Substitutions in a minibinder against a Bradyrhizobium lytic transglycosylase

The target was the SLT domain of a soluble lytic transglycosylase from Bradyrhizobium.

Target sequence: MKRLISALAAASVIATTMPAFAGSGLHELINSAADQHGLAPSLVHAVIRVESNYNCRLTGRAGERGIMQVKPATARSVGVTGDLYDCSTGLRAGLRYLRIAISRGGVGCAGISLYQRGVYGRPVCTAYGRKVLRAANLRSSGAAETGRQPEQPRLHSTPR

Starting binder sequence: DILDIDVEAVLEFARNEKDLKDARNIYAFVIEDILEKAKKKGNKKAVEIAEKMLKKLPKLKSAKDMEKAFKQAMKDLQKAQ

The predicted pose of the binder on its target:
Amino acid sequence: MKRLISALAAASVIATTMPAFAGSGLHELINSAADQHGLAPSLVHAVIRVESNYNCRLTGRAGERGIMQVKPATARSVGVTGDLYDCSTGLRAGLRYLRIAISRGGVGCAGISLYQRGVYGRPVCTAYGRKVLRAANLRSSGAAETGRQPEQPRLHSTPR
Amino acid sequence: DILDIDVEAVLEFARNEKDLKDARNIYAFVIEDILEKAKKKGNKKAVEIAEKMLKKLPKLKSAKDMEKAFKQAMKDLQKAQ
Repeated sequence: MKRLISALAAASVIATTMPAFAGSGLHELINSAADQHGLAPSLVHAVIRVESNYNCRLTGRAGERGIMQVKPATARSVGVTGDLYDCSTGLRAGLRYLRIAISRGGVGCAGISLYQRGVYGRPVCTAYGRKVLRAANLRSSGAAETGRQPEQPRLHSTPR
Repeated sequence: DILDIDVEAVLEFARNEKDLKDARNIYAFVIEDILEKAKKKGNKKAVEIAEKMLKKLPKLKSAKDMEKAFKQAMKDLQKAQ
């Protein structure tokens, strides 16, 4: 049964297939990219919230760029070129870098903290990793709509 | 500490790169991070070592040459701390 029949103005009952925009929002892009990198979407969303609050055009104080606050040198180290302010490009660079952090320090606080500390450093649990984990727990509990997230992204003296 | 770097991890990740350019970018990233920290601490010897290595990296033509040069730079940086 075509639910579109209620559109009496549609002289053509042809279900005009919508362009392939289904799932095209920023959150869908993030979820798809997280899956492609073997990272839990809740973790990736938490990092993005802490780093930029979903602002693809953010510039950090130490020259970090875009949705995951990646420096150009960091992007090159993971084989990403292009405009880090483009949401998709910034995601790809940040997720590749985060993947290294997790592979070296695990999915817990110490591994997450490497994203801020530098992925080739010693895995050490820091306030950054704890902040990301709190954000991930709030999202997975369904409490993400409480509106507690407009904290400014933290800028650190040791860039990512 | 300018040398909070797991050298063996850097080597492992660089060796896994199929393209020489990508391996070079890993080494350059690590040395650039060290350079920035050395500048902040005013360690002129470490700055000199890191800058020399960054100028050398583009000229190295094999993975083995880059690895050897990186290991030597890390040894020299350790002594300069």

All structures and outcomes described here were predicted by computation, and none was measured.

Trial 1. The A9F, F29K, E32R variant was predicted to bind far less tightly than the parent sequence, here the starting design. Phe9 reached the target's Ile100 and Tyr120, but Lys29, although hydrogen-bonded to target Thr74, lacked Phe29's contact with Tyr120. Arg32 put positive charge beside target Arg76, and the binder's Asp6 and Phe13 stopped packing against target Arg104. Repulsion and lost packing probably outweighed the gains.

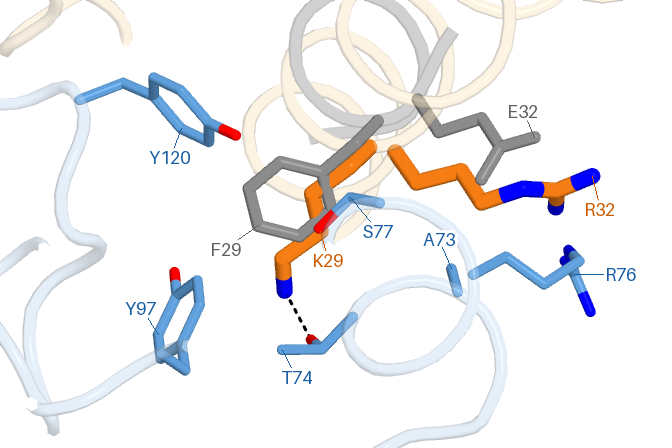
F29K and E32R near target Thr74, Arg76 and Tyr120, with old side chains gray, new ones orange and target residues blue. Each close-up shows one of several predicted models, with close polar atoms joined by dashes; the description keeps to bonds found in a majority of the models.

Trial 2. The D6E, V10L variant performed far worse than the parent sequence in the predictions and could not be placed reliably. In the binder's loop, Asp6 had formed a salt bridge with target Arg104 and a backbone hydrogen bond with target Tyr120, which Val10 also touched. Both substitutions preserved chemistry but added bulk, suggesting a close fit here.

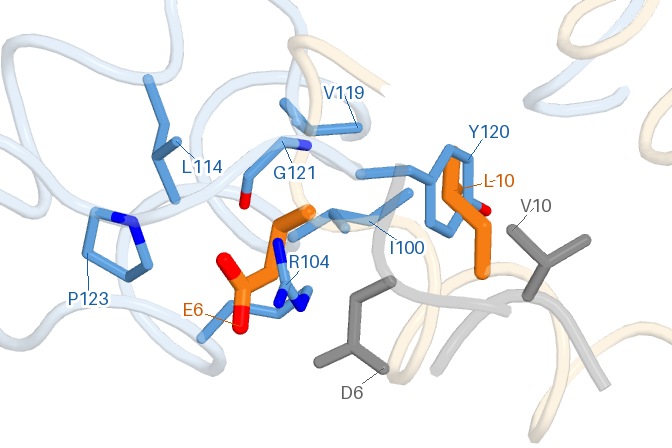
D6E and V10L, overlaid on the parent's pose, near target Arg104 and Tyr120.

Trial 3. Following I5L, N25W and F29L, predicted binding was greatly reduced, with no dependable bound structure. Ile5 had only grazed target Tyr120, while in helix 2 Asn25 had rested against target Arg76 and Phe29 had covered the target's Ala73, Thr74, Ser77, Tyr97 and Tyr120. Leucine may have spanned that patch poorly, or tryptophan crowded its edge.

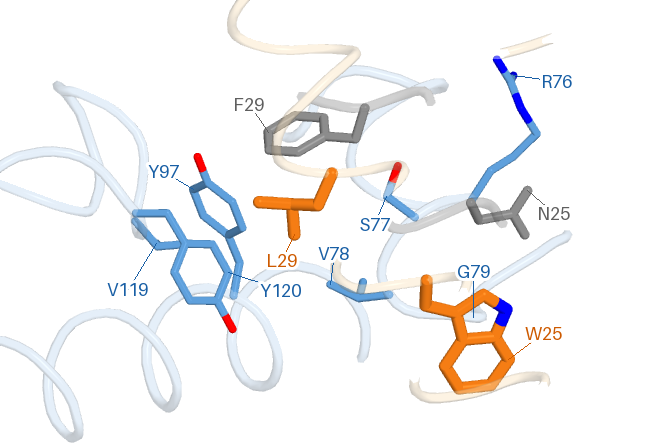
F29L and N25W near target Arg76, Ser77, Tyr97 and Tyr120.

Trial 4. With F13M and I26L, modelled binding suffered badly, and the binder's position became uncertain. Phe13 in helix 1 had packed against the target's Ile100, Arg104 and Tyr120, and Ile26 had met Tyr120 from helix 2. Both replacements were hydrophobic, so side-chain shape probably mattered too.

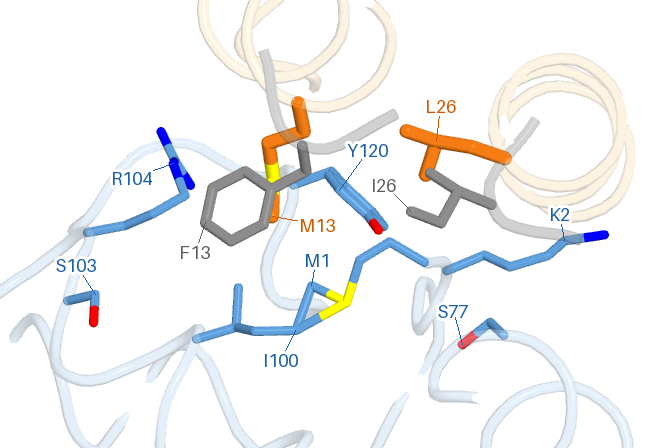
F13M and I26L near target Ile100, Arg104 and Tyr120.

Trial 5. Together, D22S, N25Q and E32R seemed to hurt predicted binding severely. Gln25 merely brushed target Arg76, where Asn25 had packed, and neither Ser22 nor Arg32 made a lasting contact. Trading two acids for a neutral and a basic residue may have been unfavorable near an arginine-rich surface, but the contacts alone did not explain so large a drop.

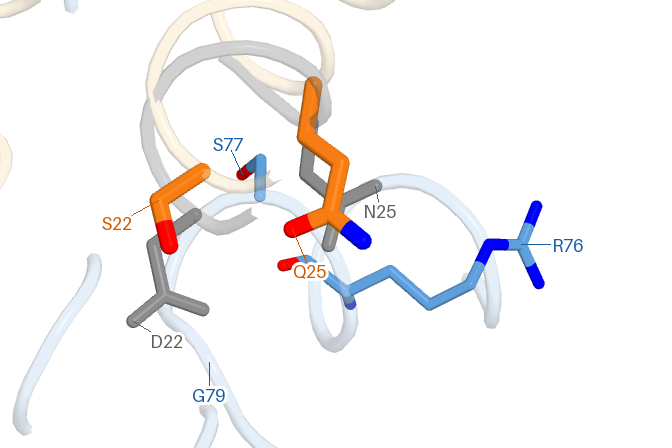
N25Q and D22S near target Arg76, Ser77 and Gly79.

Trial 6. The I26N, E32N, K40S variant was expected to bind much more weakly than the parent sequence, and its placement was unreliable. Lys40 had made no stable contact, and Glu32 had only skimmed the target's Ala73 and Arg76. The likeliest cost was a polar asparagine where Ile26 had supplied hydrophobic packing against target Tyr120.

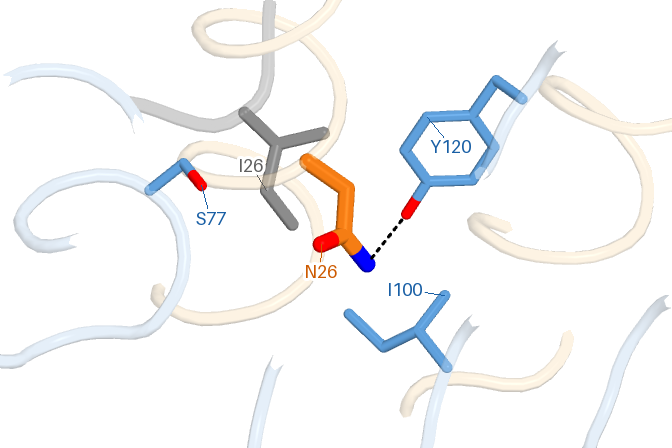
I26N near target Ser77, Ile100 and Tyr120.

Trial 7. The A9R, D22I, N25S variant fared far worse than the parent sequence in the modelling, which found no convincing complex. Ala9 had lain against target Arg104, so an arginine there plausibly brought crowding and repulsion. The binder also gave up the charge of Asp22, which had no regular partner, and shortened the side chain touching target Arg76.

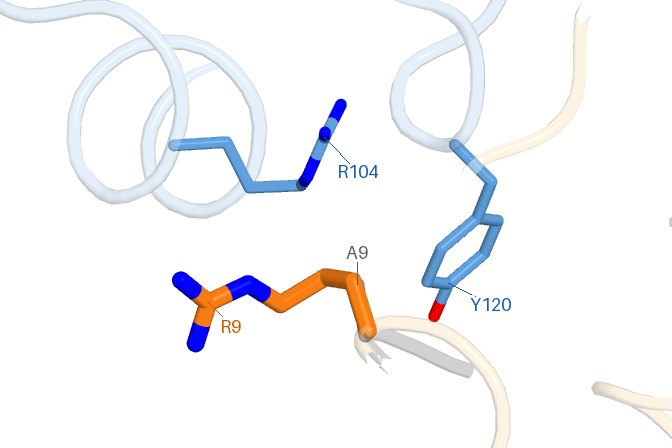
A9R near target Arg104 and Tyr120.

Trial 8. After F13R and E32K, predicted binding was reduced. Arg13 still packed against the target's Ile100 and Tyr120, presumably through its hydrocarbon stem, but lost Phe13's contact with target Arg104. Lys32 sat close to target Arg76. Both substitutions thus brought positive charge toward a region that already carried it.

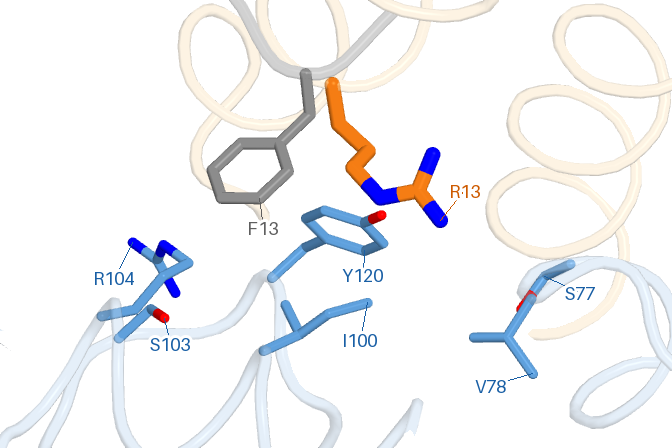
F13R near target Ile100, Arg104 and Tyr120.

Trial 9. With F13L and V30L, computed binding suffered heavily, leaving no trustworthy arrangement of the two chains. Phe13 and Val30 had both pressed against target Tyr120. Shrinking one and enlarging the other may have spoiled the fit around that ring.

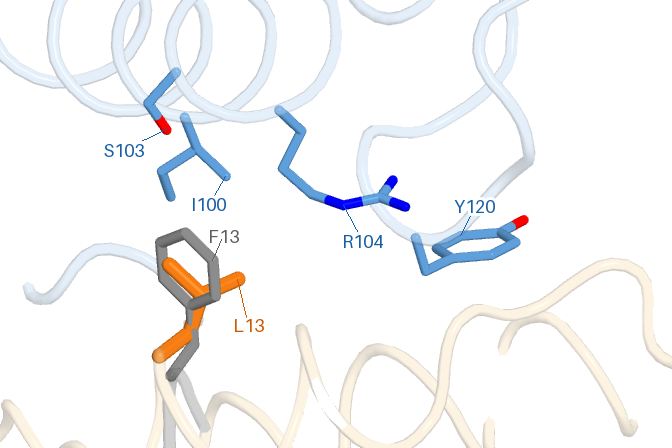
F13L near target Ile100, Ser103, Arg104 and Tyr120.

Trial 10. The pair F29L and E32R appeared very harmful to predicted binding. Leu29 kept the target's Ala73, Thr74 and Ser77 but no longer reached Tyr97 or Tyr120, and Arg32 again approached target Arg76. As in trial 1, lost tyrosine contact coincided with like charges, so their effects could not be separated.

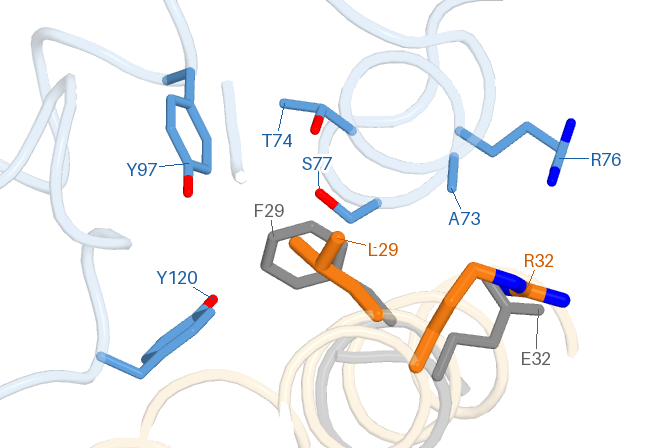
F29L and E32R near target Ala73, Arg76, Tyr97 and Tyr120.

Trial 11. The D4E, F13V, E32A variant was predicted to bind far more loosely than the parent sequence, and it had no credible bound position. The loop residue Asp4 had formed salt bridges with the target's Arg117 and Arg122 and a hydrogen bond to the Arg122 backbone. Glutamate's extra length may have upset that geometry, while valine offered much less surface than Phe13 and alanine removed a charge near target Arg76.

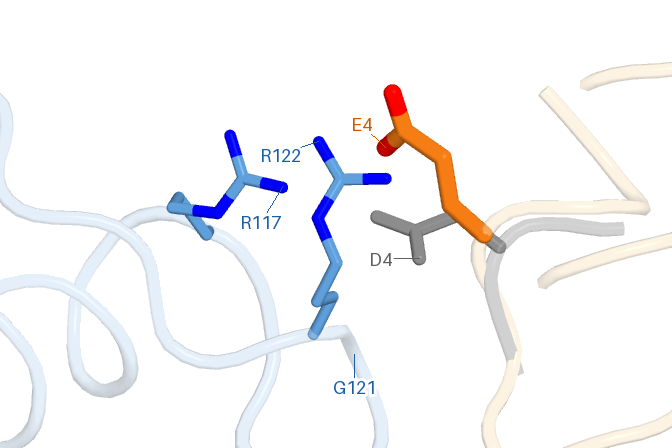
D4E near target Arg117, Gly121 and Arg122.

Trial 12. The I5V, F29H variant was predicted to perform better than the parent sequence. His29 still packed against the target's Thr74, Ser77, Tyr97 and Tyr120, losing only Ala73, and added hydrogen bonds to Thr74 and Tyr97. The binder's Glu32 gained a salt bridge with target Arg76, although Asp6 no longer packed against target Arg104. Val5 touched the target only lightly, making histidine's polar ring the likelier, though unproven, cause. This variant became the parent sequence.

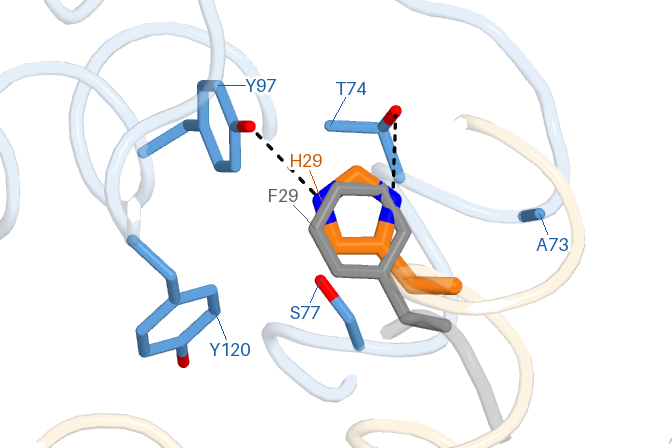
F29H near target Ala73, Thr74, Ser77, Tyr97 and Tyr120.

Trial 13. Following D6Q, V10W and N25D, modelled binding fell steeply and the docking became doubtful. Glutamine could not reproduce Asp6's salt bridge with target Arg104, and tryptophan was probably too large for Val10's place against target Tyr120. Any attraction between Asp25 and target Arg76 evidently did not compensate.

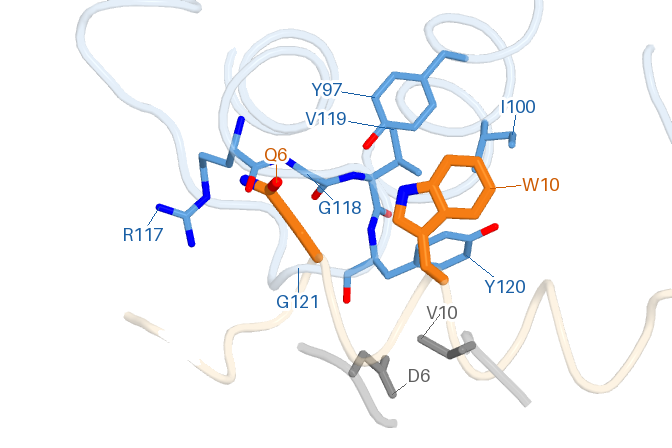
D6Q and V10W, overlaid on the parent's pose, near target Ile100 and Tyr120.

Trial 14. With D33Q and M74I, predicted binding suffered. Asp33 had grazed target Arg117, and Gln33 made only glancing contact with the target's Tyr97, Arg117 and Gly118. Binder position 74, in helix 4, had no steady contact before or after. The binder's Asp6 regained its packing against target Arg104, but the bond from His29 to target Thr74 and the salt bridge from Glu32 to target Arg76 disappeared, perhaps reflecting a shift of helix 2.

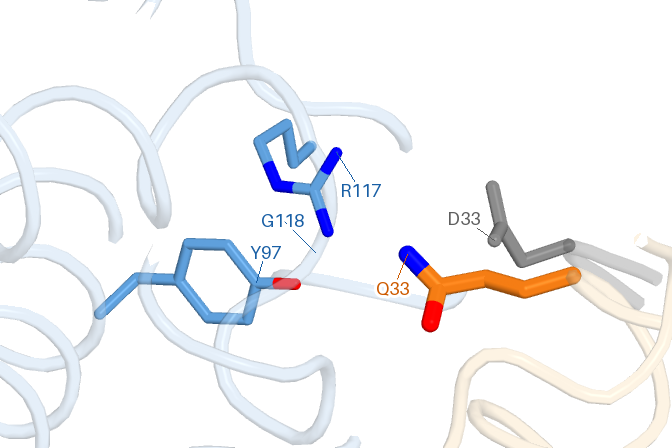
D33Q near target Tyr97, Arg117 and Gly118.

Trial 15. The combination of I26F, H29F and E36K seemed to damage computed binding greatly, and no reliable complex emerged. Phe29 had been tolerated in the starting design, so suspicion fell mainly on the other two. Phe26 added bulk against target Tyr120, and Lys36 reversed the charge of a glutamate that had formed a salt bridge with target Lys71.

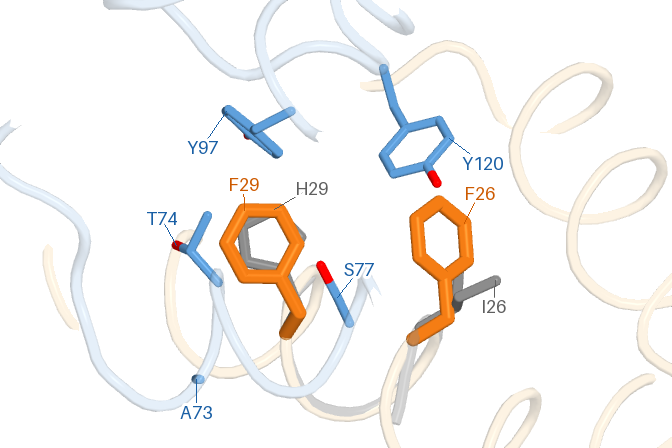
H29F and I26F, overlaid on the parent's pose, near target Thr74, Tyr97 and Tyr120.

Trial 16. The A28D, H29M, D33Q variant was predicted to bind more tightly than the parent sequence. Asp28 formed a salt bridge with target Arg76, where alanine had made no lasting contact. Met29 gave up histidine's hydrogen bonds but covered all five target residues once touched by Phe29, and Gln33 now hydrogen-bonded to target Tyr97. D33Q had also appeared in the less favorable trial 14, so its value may depend on its neighbors. All three substitutions were carried into the new parent sequence.

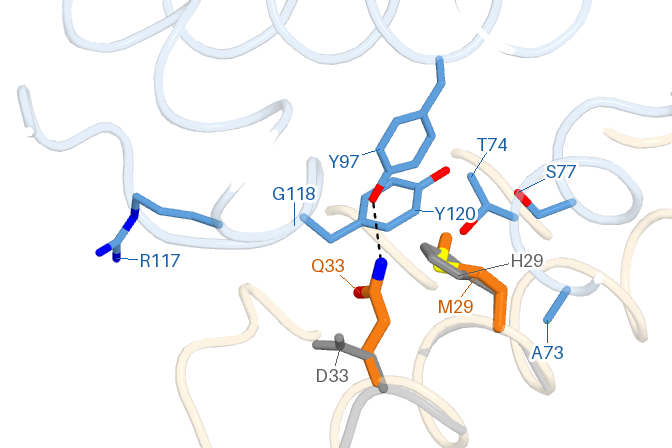
H29M and D33Q near target Ala73, Thr74, Tyr97 and Tyr120.

Trial 17. The Q33Y, E36I variant did far worse than the parent sequence in the predictions, and its binding position was unresolved. Gln33 had hydrogen-bonded to target Tyr97, and Glu36 had paired with target Lys71. A bulky ring and an uncharged branch were probably poor replacements at this polar site.

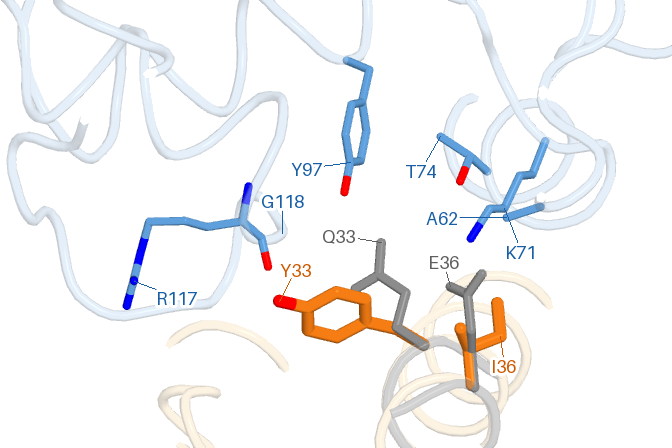
Q33Y and E36I, overlaid on the parent's pose, near target Lys71, Tyr97 and Arg117.

The best design overall came from trial 16. It carried I5V, A28D, F29M and D33Q, had a confidently modelled interface and was predicted to bind far better than the starting design.

Final binder sequence: DILDVDVEAVLEFARNEKDLKDARNIYDMVIEQILEKAKKKGNKKAVEIAEKMLKKLPKLKSAKDMEKAFKQAMKDLQKAQ

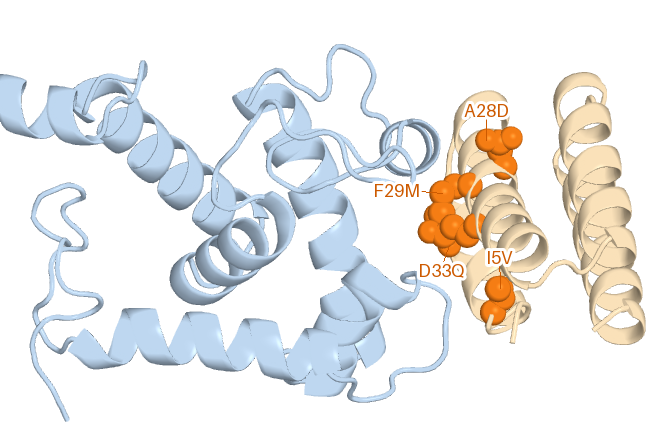
The final complex, with the target pale blue, the binder pale orange and side chains that differ from the start as orange spheres.

The predictions favored a closely fitted hydrophobic cluster around target Tyr120, made by the binder's Val10, Phe13, Ile26 and Val30, with a small Ala9 against target Arg104. Binder position 29 appeared to need a side chain reaching both Tyr97 and Tyr120 of the target, as methionine, histidine and phenylalanine did.

Around that core, the predictions favored acids facing the target's basic residues: Asp4 with Arg117, Asp6 with Arg104, Asp28 with Arg76 and Glu36 with Lys71. The binder's Asn25 and Glu32 packed against the target's Arg76 and Ala73, respectively, while Gln33 and Lys37 hydrogen-bonded to target Tyr97 and the Arg117 backbone. Because substitutions always came in groups, these preferences remained inferences. The changes to avoid, as far as the predictions showed, were adding positive charge at binder positions 9, 13, 32 or 36, lengthening the loop aspartates, and reshaping the hydrophobic cluster at positions 10, 13, 26 and 30, even conservatively.